A tryptophan on a loop of CaiE, a carnitine operon protein from Acinetobacter, offers a broad ring on which two helices of a 70-residue minibinder rest. Every effect described here comes from computed structures, and none has been confirmed by experiment.

The target, possibly one domain of the protein: MMYKYNGYVPTTACIPWDGWIEETANIIGDVHLGSKVNIWFGAIVRGDTGKVRIGHYSNVQAYSILDMGCADRLDVGQYVSIEHHVTLRGCKVGDYTLIGMHSIVSEHAVVGSYCVVEANTVIEENQIIPDYSVVAGVPAKVISNVTEKDVQKIKHKAYASFELIENYRELEPYWFNDNE

The starting binder: SEERKFMVNFRRIQRAYIKQIPYLTKEQSEDILKKAMKVIRKEFREGKEPEELVEEGKEMMLKMAEEVGQ

The two are predicted to dock like this:
């Protein structure tokens, strides 16, 4: 239920000027985005029963859902890539972490910094994933350590997503043709 | 240009806010957005900072939306 909507005005969210919110994405409630955060097609970010915080240069790819579940906050760090069709529920994700497609991160889980969560991974409620971990499976297990090549992949994905904004911005030239 | 980049981003951000106002029709939302865009573009040209303009845009649109709801 959107009960918290009555306690939130439309301007409760904080979205910096230098990010990007794709038109079909929805941002609701107490959501604070860092600079250059970009949210893509059909993504849903719900801060209507608690707080959502997403750090600078992070991206939320198409059809991902970020919300509280039974928790009261969701914290995503800086330079985090949330790939397509990911569900994050009331968890904490450290800086420079990649959450692979179709993964689920459950309430009160903590995923460290510089982690790679492989596609189709389910991280259970309250699970703690140390920094520099490669994580896979249902249920999730640490399967190896993140390498320098993995770190470069993580950084590249965040930068590439941010750079894509320019392509989409250029598709809207008619919106700036003021006759005066 | 820097004005164009700002104004496109501003439009996207303000749409994200205005979509949360359930009693506005799509036409009313676009009209509010267009009015805000004209004011903000002028103020951008006058040298106001982007962060101030985004906050001003939020307040302006909320005020216009409240007038529609009365």
């Amino acid at each position: 239920m959107m009960y918290k909507y009555n306690g939130y005005v439309p301007t409760t969210a904080c979205i910096p000027w230098d990010g990007w919110i794709e038109e079909t994405a929805n941002i609701i409630g107490d959501v604070h985005l860092g600079s250059k955060v970009n949210i893509w097609f059909g993504a849903i970010v719900r801060g209507d029963t608690g707080k959502v915080r997403i750090g600078h240069y992070s991206n939320v790819q198409a059809y991902s859902i970020l919300d509280m579940g039974c928790a009261d906050r969701l914290d995503v760090g800086q330079y985090v890539s949330i790939e397509h069709h990911v569900t994050l529920r009331g968890c904490k994700v450290g800086d420079y972490t990649l959450i692979g497609m179709h993964s689920i991160v459950s309430e009160h889980a903590v995923v460290g910094s510089y982690c790679v969560v492989e596609a189709n991974t389910v991280i259970e409620e309250n699970q703690i994933i140390p920094d520099y971990s490669v994580v896979a499976g249902v249920p999730a297990k640490v399967i190896s350590n993140v390498t320098e090549k993995d770190v470069q992949k993580i950084k590249h994905k965040a930068y590439a997503s941010f750079e894509l904004i320019e392509n989409y911005r250029e598709l809207e030239p008619y919106w700036f043709n003021d006759n005066e | 240009s820097e004005e164009r980049k700002f104004m496109v981003n501003f439009r996207r951000i303000q749409r994200a806010y205005i979509k949360q106002i359930p009693y506005l029709t799509k036409e009313q939302s676009e009209d509010i957005l267009k009015k805000a865009m004209k004011v903000i573009r002028k103020e951008f040209r006058e040298g106001k900072e982007p962060e101030e303009l985004v906050e001003e845009g939020k307040e302006m649109m909320l005020k216009m939306a409240e007038e529609v709801g009365q």

That tryptophan is Trp17. The binder's first helix runs past it, between Arg169 and Glu172 at one end and Pro10 and Ile27 at the other. The second helix reaches Phe176, and the third meets Trp17 and Thr11. Three-letter names denote target residues unless marked as the binder's. Each trial modifies the working design, the best so far.

The first trial changes alanine 16 to leucine, alanine 36 to leucine, glutamate 56 to lysine and methionine 61 to leucine. Only alanine 16, in the first helix, reaches the target, grazing Ile15, Ile21 and Ile27. Predicted binding is stronger, and all four substitutions are kept. The leucine at 16 packs against Ile21, plausibly filling a hydrophobic gap, though its contribution is not isolated.

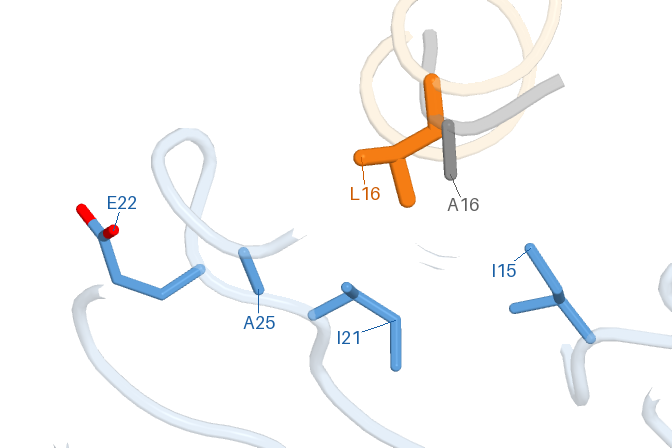
Alanine 16 to leucine near Ile15 and Ile21, with the old side chain gray, the new one orange and target residues blue. Throughout, dashed lines are the polar contacts of just the one model drawn; a bond that most other predictions lack is treated as absent in the text.

The second trial changes proline 50 to lysine and valine 68 to isoleucine, both in the third helix. The proline rests on Trp17, while the valine has no lasting contact. The variant is expected to be a much weaker binder. It has no reliable placement on the target, leaving the cause open.

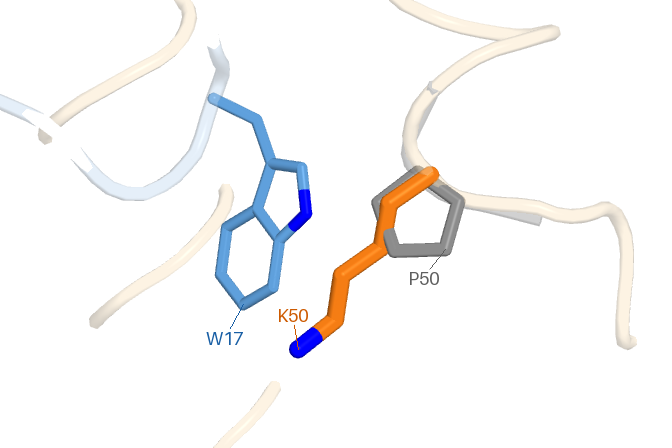
Proline 50 to lysine beside Trp17, overlaid on the earlier pose.

Proline 50 to lysine returns with arginine 12 to glycine. This first-helix arginine lies on Trp20, hydrogen-bonds to the Ile21 backbone and pairs with Glu172. Predicted binding is stronger, and both substitutions join the working design. The lysine packs on Trp17, and the glycine makes no steady contact. The binder's Val8 now reaches Trp20 and its Asn9 bonds to the Gly19 backbone, so removing a bulky side chain may let the helix settle.

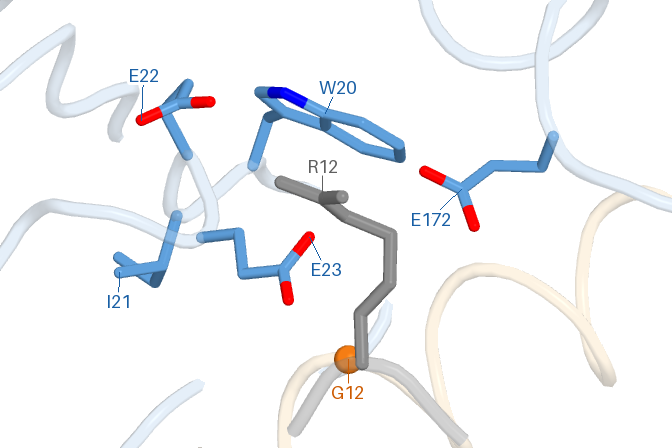
Arginine 12 to glycine near Trp20, Ile21 and Glu172.

Next come lysine 5 to glutamate and leucine 16 to alanine. The lysine lies against the similarly charged Arg169, and the leucine now touches Ile15 and Ile27. Predicted binding is far weaker, with no dependable pose. Lost hydrophobic packing is one possibility, but the pair cannot be separated.

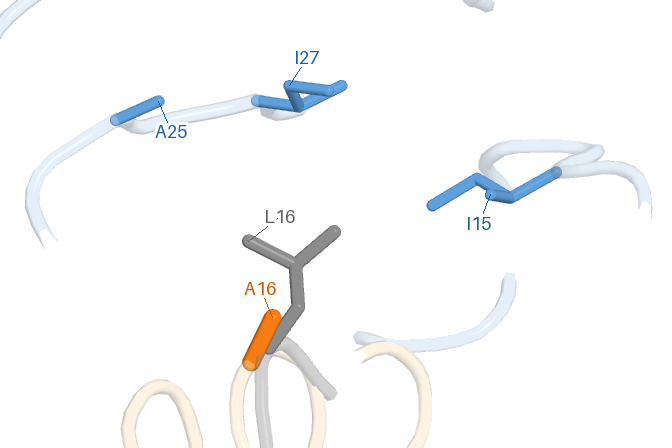
Leucine 16 to alanine near Ile15 and Ile27, overlaid on the earlier pose.

The fifth trial combines phenylalanine 6 to lysine, glutamine 20 to aspartate, glutamate 51 to aspartate and glutamate 66 to lysine. Positions 6 and 51 touch Trp17, the glutamine rests on Pro10 and bonds to the Ile27 backbone, and position 66 skims Met2. A much weaker binder is expected, and its position is uncertain. Aspartate is shorter than glutamine and lacks its hydrogen-bond donor, while lysine offers Trp17 no ring; either could matter.

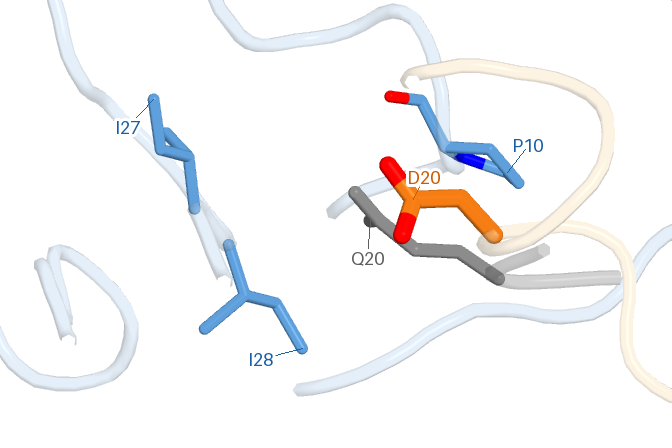
Glutamine 20 to aspartate near Pro10 and Ile27, overlaid on the earlier pose.

Lysine 5 to glutamate, facing Arg169, is now tried with glutamine 14 to methionine and valine 68 to isoleucine, two positions without steady contacts. Predicted binding is far weaker, and no convincing complex emerges. The earlier contacts offer no explanation.

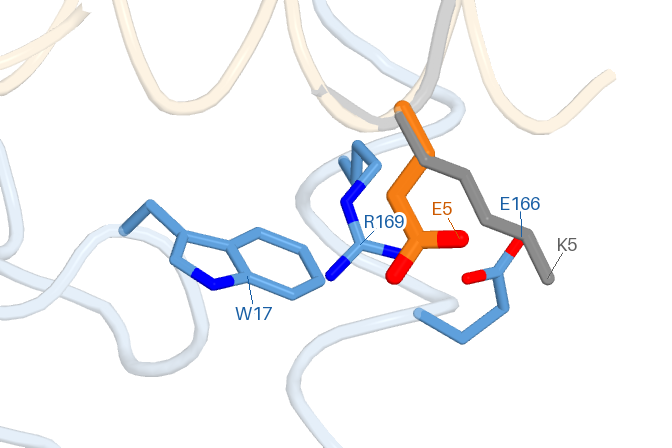
Lysine 5 to glutamate near Trp17 and Arg169, overlaid on the earlier pose.

The seventh trial repeats lysine 5 to glutamate and glutamine 14 to methionine, adding glutamate 49 to aspartate in a loop that makes no steady contact. This variant is expected to be a stronger binder and becomes the working design. The glutamate at 5 forms a salt bridge with Arg169 and packs on Trp17, while the other two stay off the target. Turning repulsion into attraction probably helps, but the same substitution appears in two weaker variants, so context matters. Isoleucine 68 is suspect, since both variants carrying it fare poorly.

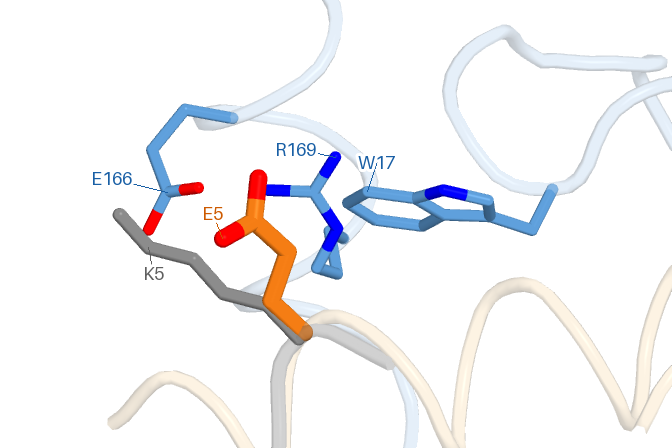
Lysine 5 to glutamate near Trp17, Glu166 and Arg169.

The eighth trial changes methionine 37 to lysine, arginine 41 to lysine and lysine 50 to proline. In the second helix, the methionine covers Trp175 and Phe176 and the arginine leans on Phe176; lysine 50 touches Trp17. Predicted binding is much weaker. Positions 41 and 50 keep their partners, but the lysine at 37 leaves Phe176, while touching Trp175 and bonding to the backbone there and at Asn177. Those polar bonds may be poor compensation for aromatic packing.

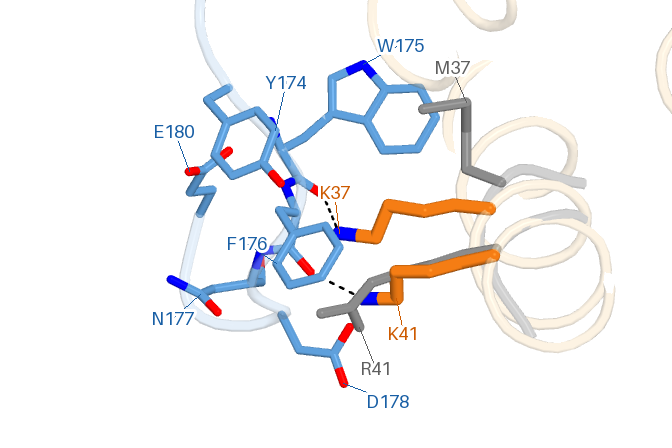
Methionine 37 to lysine and arginine 41 to lysine near Trp175, Phe176 and Asn177.

Methionine 7 to leucine, valine 8 to aspartate and lysine 50 to leucine follow. The methionine touches Tyr174, the valine nestles among Trp20, Arg169 and Glu172, and the lysine lies on Trp17. The result is expected to be a far weaker binder, with no trustworthy pose. Aspartate would put a negative charge against a ring and beside Glu172, a plausible cost.

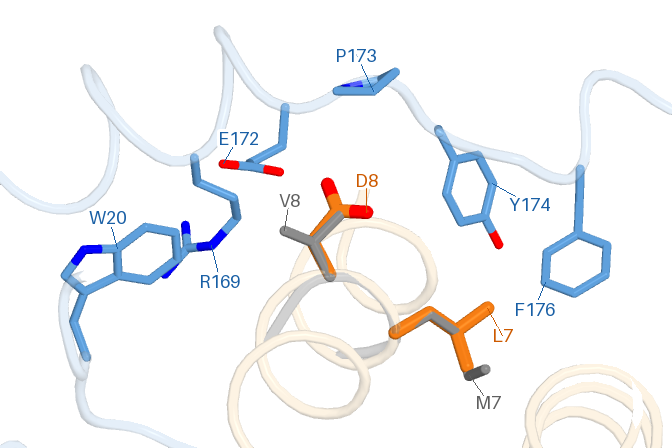
Valine 8 to aspartate and methionine 7 to leucine near Trp20, Glu172 and Tyr174, overlaid on the earlier pose.

The tenth trial makes arginine 11 to tyrosine, leucine 33 to isoleucine and glutamate 51 to leucine. The arginine pairs with Glu172, bonds to the Pro173 backbone and shares Trp175 with the leucine. The glutamate packs on Pro16 and Trp17 and bonds to the latter's backbone, close to the like-charged Asp18. Predicted binding is much weaker, and the binder is not placed with confidence. Losing the salt bridge and backbone bonds may outweigh any relief near Asp18.

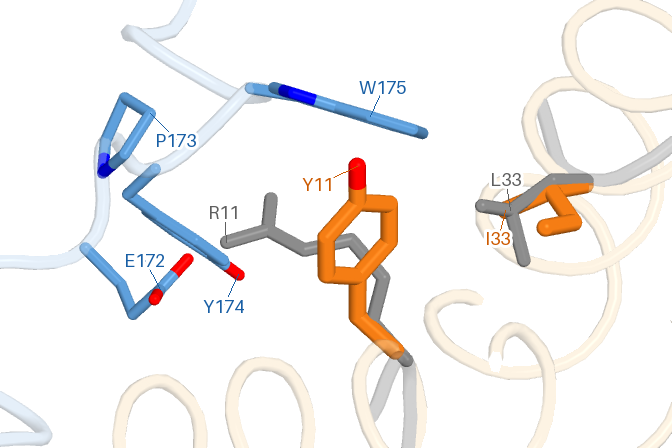
Arginine 11 to tyrosine and leucine 33 to isoleucine near Glu172 and Trp175, overlaid on the earlier pose.

Next are leucine 16 to phenylalanine, lysine 19 to serine, leucine 33 to tyrosine and glutamate 66 to glutamine. The leucines touch Ile21 and Ile27, and Trp175, respectively. The lysine bonds to Asn26 and the backbones of Glu23 and Ala25, and the glutamate brushes Met2. A far weaker binder is expected. The phenylalanine adds Ile15 and the glutamine grazes Tyr3, but positions 19 and 33 lose their contacts. Serine is probably too short to replace lysine's hydrogen bonds.

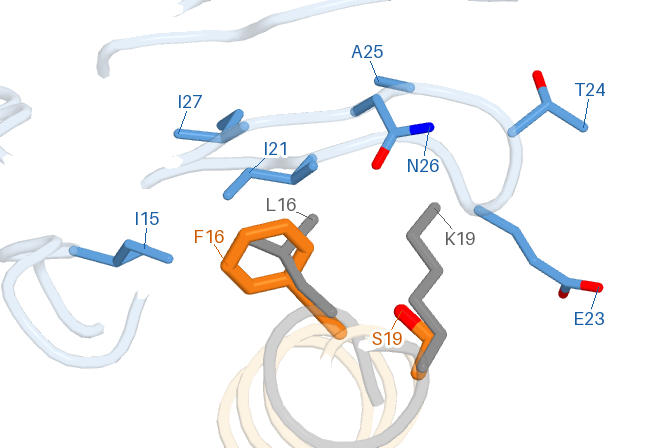
Leucine 16 to phenylalanine and lysine 19 to serine near Ile21, Glu23, Asn26 and Ile27.

The twelfth trial changes phenylalanine 6 to alanine, tyrosine 23 to phenylalanine and lysine 58 to aspartate. The phenylalanine lies on Trp17, the loop tyrosine skims Met1 and Tyr3, and the third-helix lysine bonds to the backbones of Thr11 and Ala13. Predicted binding is far weaker, leaving the pose unresolved. Aspartate cannot donate hydrogen bonds to backbone carbonyls, and Trp17 again loses an aromatic partner, so both are suspects.

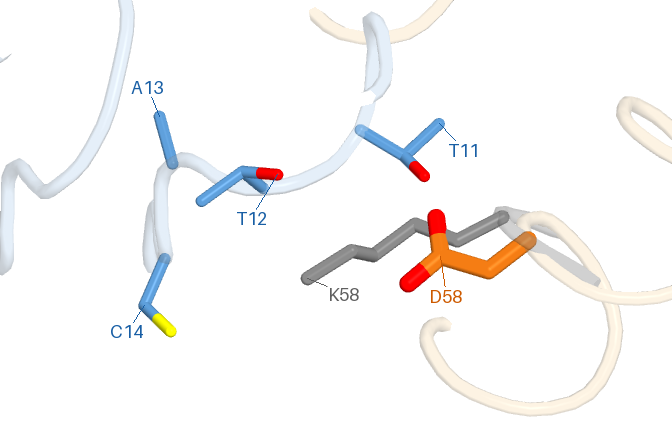
Lysine 58 to aspartate near Thr11 and Ala13, overlaid on the earlier pose.

Glutamate 5 to lysine then accompanies isoleucine 21 to valine and methionine 37 to lysine. These positions touch Arg169 and Trp17, Pro10, and Trp175 and Phe176, respectively. The variant is expected to be a much weaker binder. Like charges meet again at Arg169, the valine falls short of Pro10, and the lysine at 37 leaves Phe176. Its new salt bridge with Glu180 apparently cannot offset these changes.

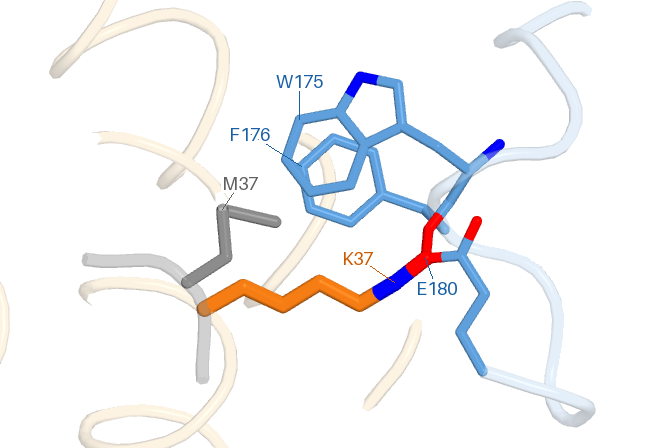
Methionine 37 to lysine near Trp175, Phe176 and Glu180.

The fourteenth trial combines arginine 4 to histidine, valine 8 to tryptophan, arginine 15 to phenylalanine and glutamate 30 to isoleucine. Arginine 4 touches Tyr174 and the Glu172 backbone, and arginine 15 pairs with Glu172. The valine sits against Trp20, while the glutamate grazes Trp175. Predicted binding is much weaker, without a credible pose. Tryptophan may crowd the valine's niche just as Glu172 loses positive partners.

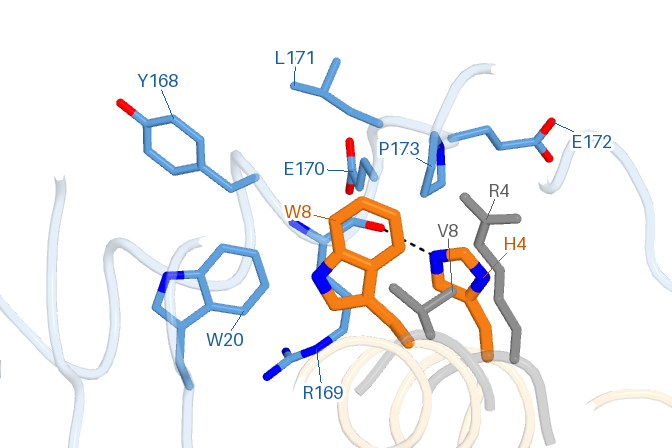
Valine 8 to tryptophan and arginine 4 to histidine near Trp20, Arg169 and Glu172.

Methionine 37 to isoleucine, at Trp175 and Phe176, is paired with glutamate 66 to leucine, at the fringe near Met2. A far weaker binder is expected. The leucine makes no steady contact, the isoleucine holds only Trp175, and the binder's Tyr17 and Ile21 lose Pro10. As with lysine here, Phe176 is released, suggesting that methionine's flexible, nonpolar chain suits this pair of rings.

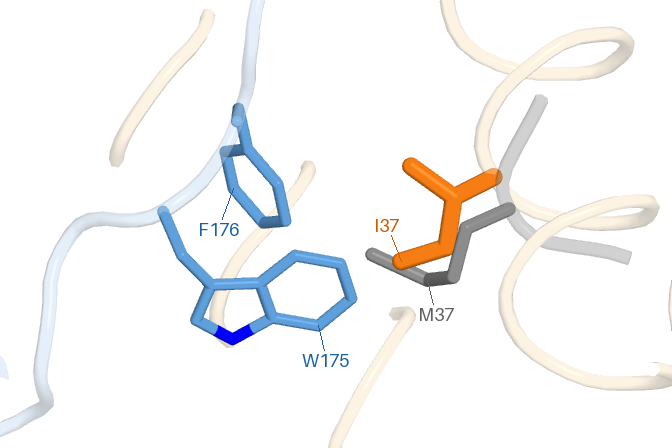
Methionine 37 to isoleucine near Trp175 and Phe176.

The sixteenth trial makes leucine 16 to alanine, leucine 61 to isoleucine and lysine 63 to glutamate. Leucine 16 touches Ile21 and Ile27, leucine 61 brushes Thr11, and the lysine has no lasting contact. Predicted binding is essentially unchanged, and the working design stays. The alanine still touches Ile21, and the isoleucine packs on Thr11. Leucine at 16 therefore seems dispensable in this setting, which cautions against crediting it with the first trial's gain.

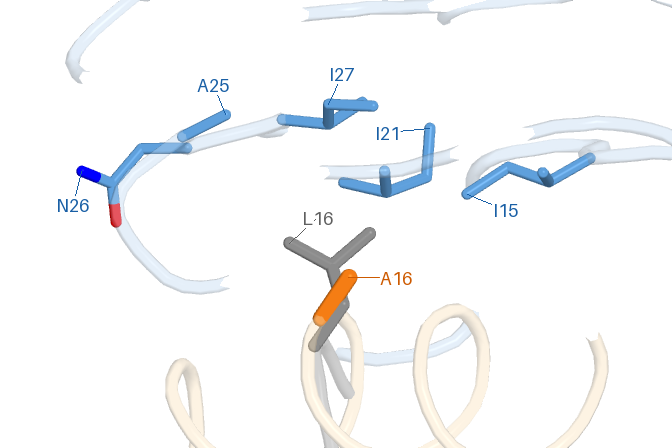
Leucine 16 to alanine near Ile15, Ile21 and Ile27.

The seventeenth trial changes arginine 4 to leucine, tyrosine 17 to phenylalanine, methionine 37 to asparagine and glutamate 51 to histidine. The tyrosine packs on Pro10, Thr11 and Ile15 and bonds to the Ala13 backbone; the others touch Tyr174, Phe176 and Trp17, respectively. Predicted binding is far weaker, and no firm pose is found. Phenylalanine lacks tyrosine's hydrogen-bonding hydroxyl, but any of the four could be responsible.

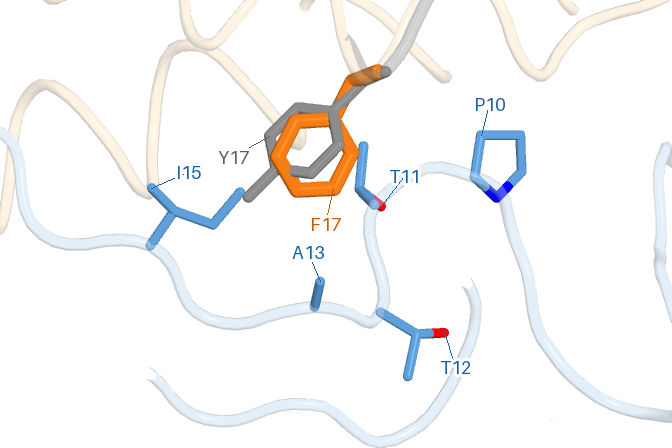
Tyrosine 17 to phenylalanine near Pro10, Ala13 and Ile15, overlaid on the earlier pose.

The best design is thus the seventh trial's, which also carries the substitutions of the first and third. It has a confidently modelled interface and is expected to be a much stronger binder than the start.

Its sequence: SEEREFMVNFRGIMRLYIKQIPYLTKEQSEDILKKLMKVIRKEFREGKDKEELVEKGKEMLLKMAEEVGQ

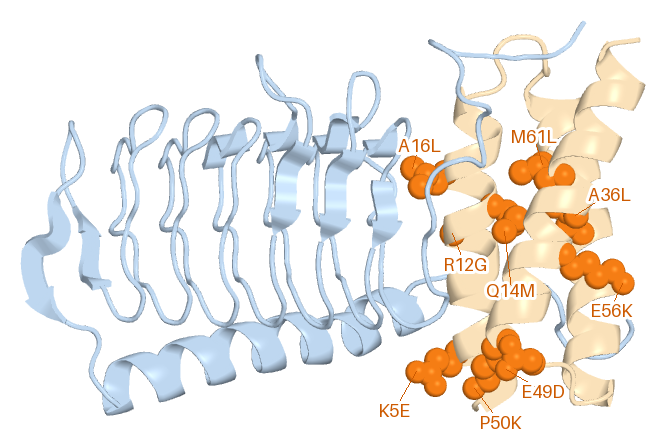
The final complex, with the target pale blue, the binder pale orange and side chains that differ from the start as orange spheres.

The predictions favor surrounding Trp17 with the binder's Phe6, Lys50, Glu51 and Val54, and matching the target's charges with glutamate at 5 for Arg169 and arginines at 11 and 15 for Glu172. Near Trp20 they favor a compact valine at 8 and accept glycine at 12. Methionine at 37 spans Trp175 and Phe176, isoleucine at 21 reaches Pro10, and either leucine or alanine can serve at 16. Exposed target backbone is met by hydrogen-bond donors: the binder's Asn9, Tyr17, Lys19, Gln20 and Lys58.

The predictions argue against shortening those donors, placing charge or bulk at 8, removing the ring at 6 and trading away packing on Phe176 for polar contacts. Because every trial combines substitutions, these preferences remain inferences.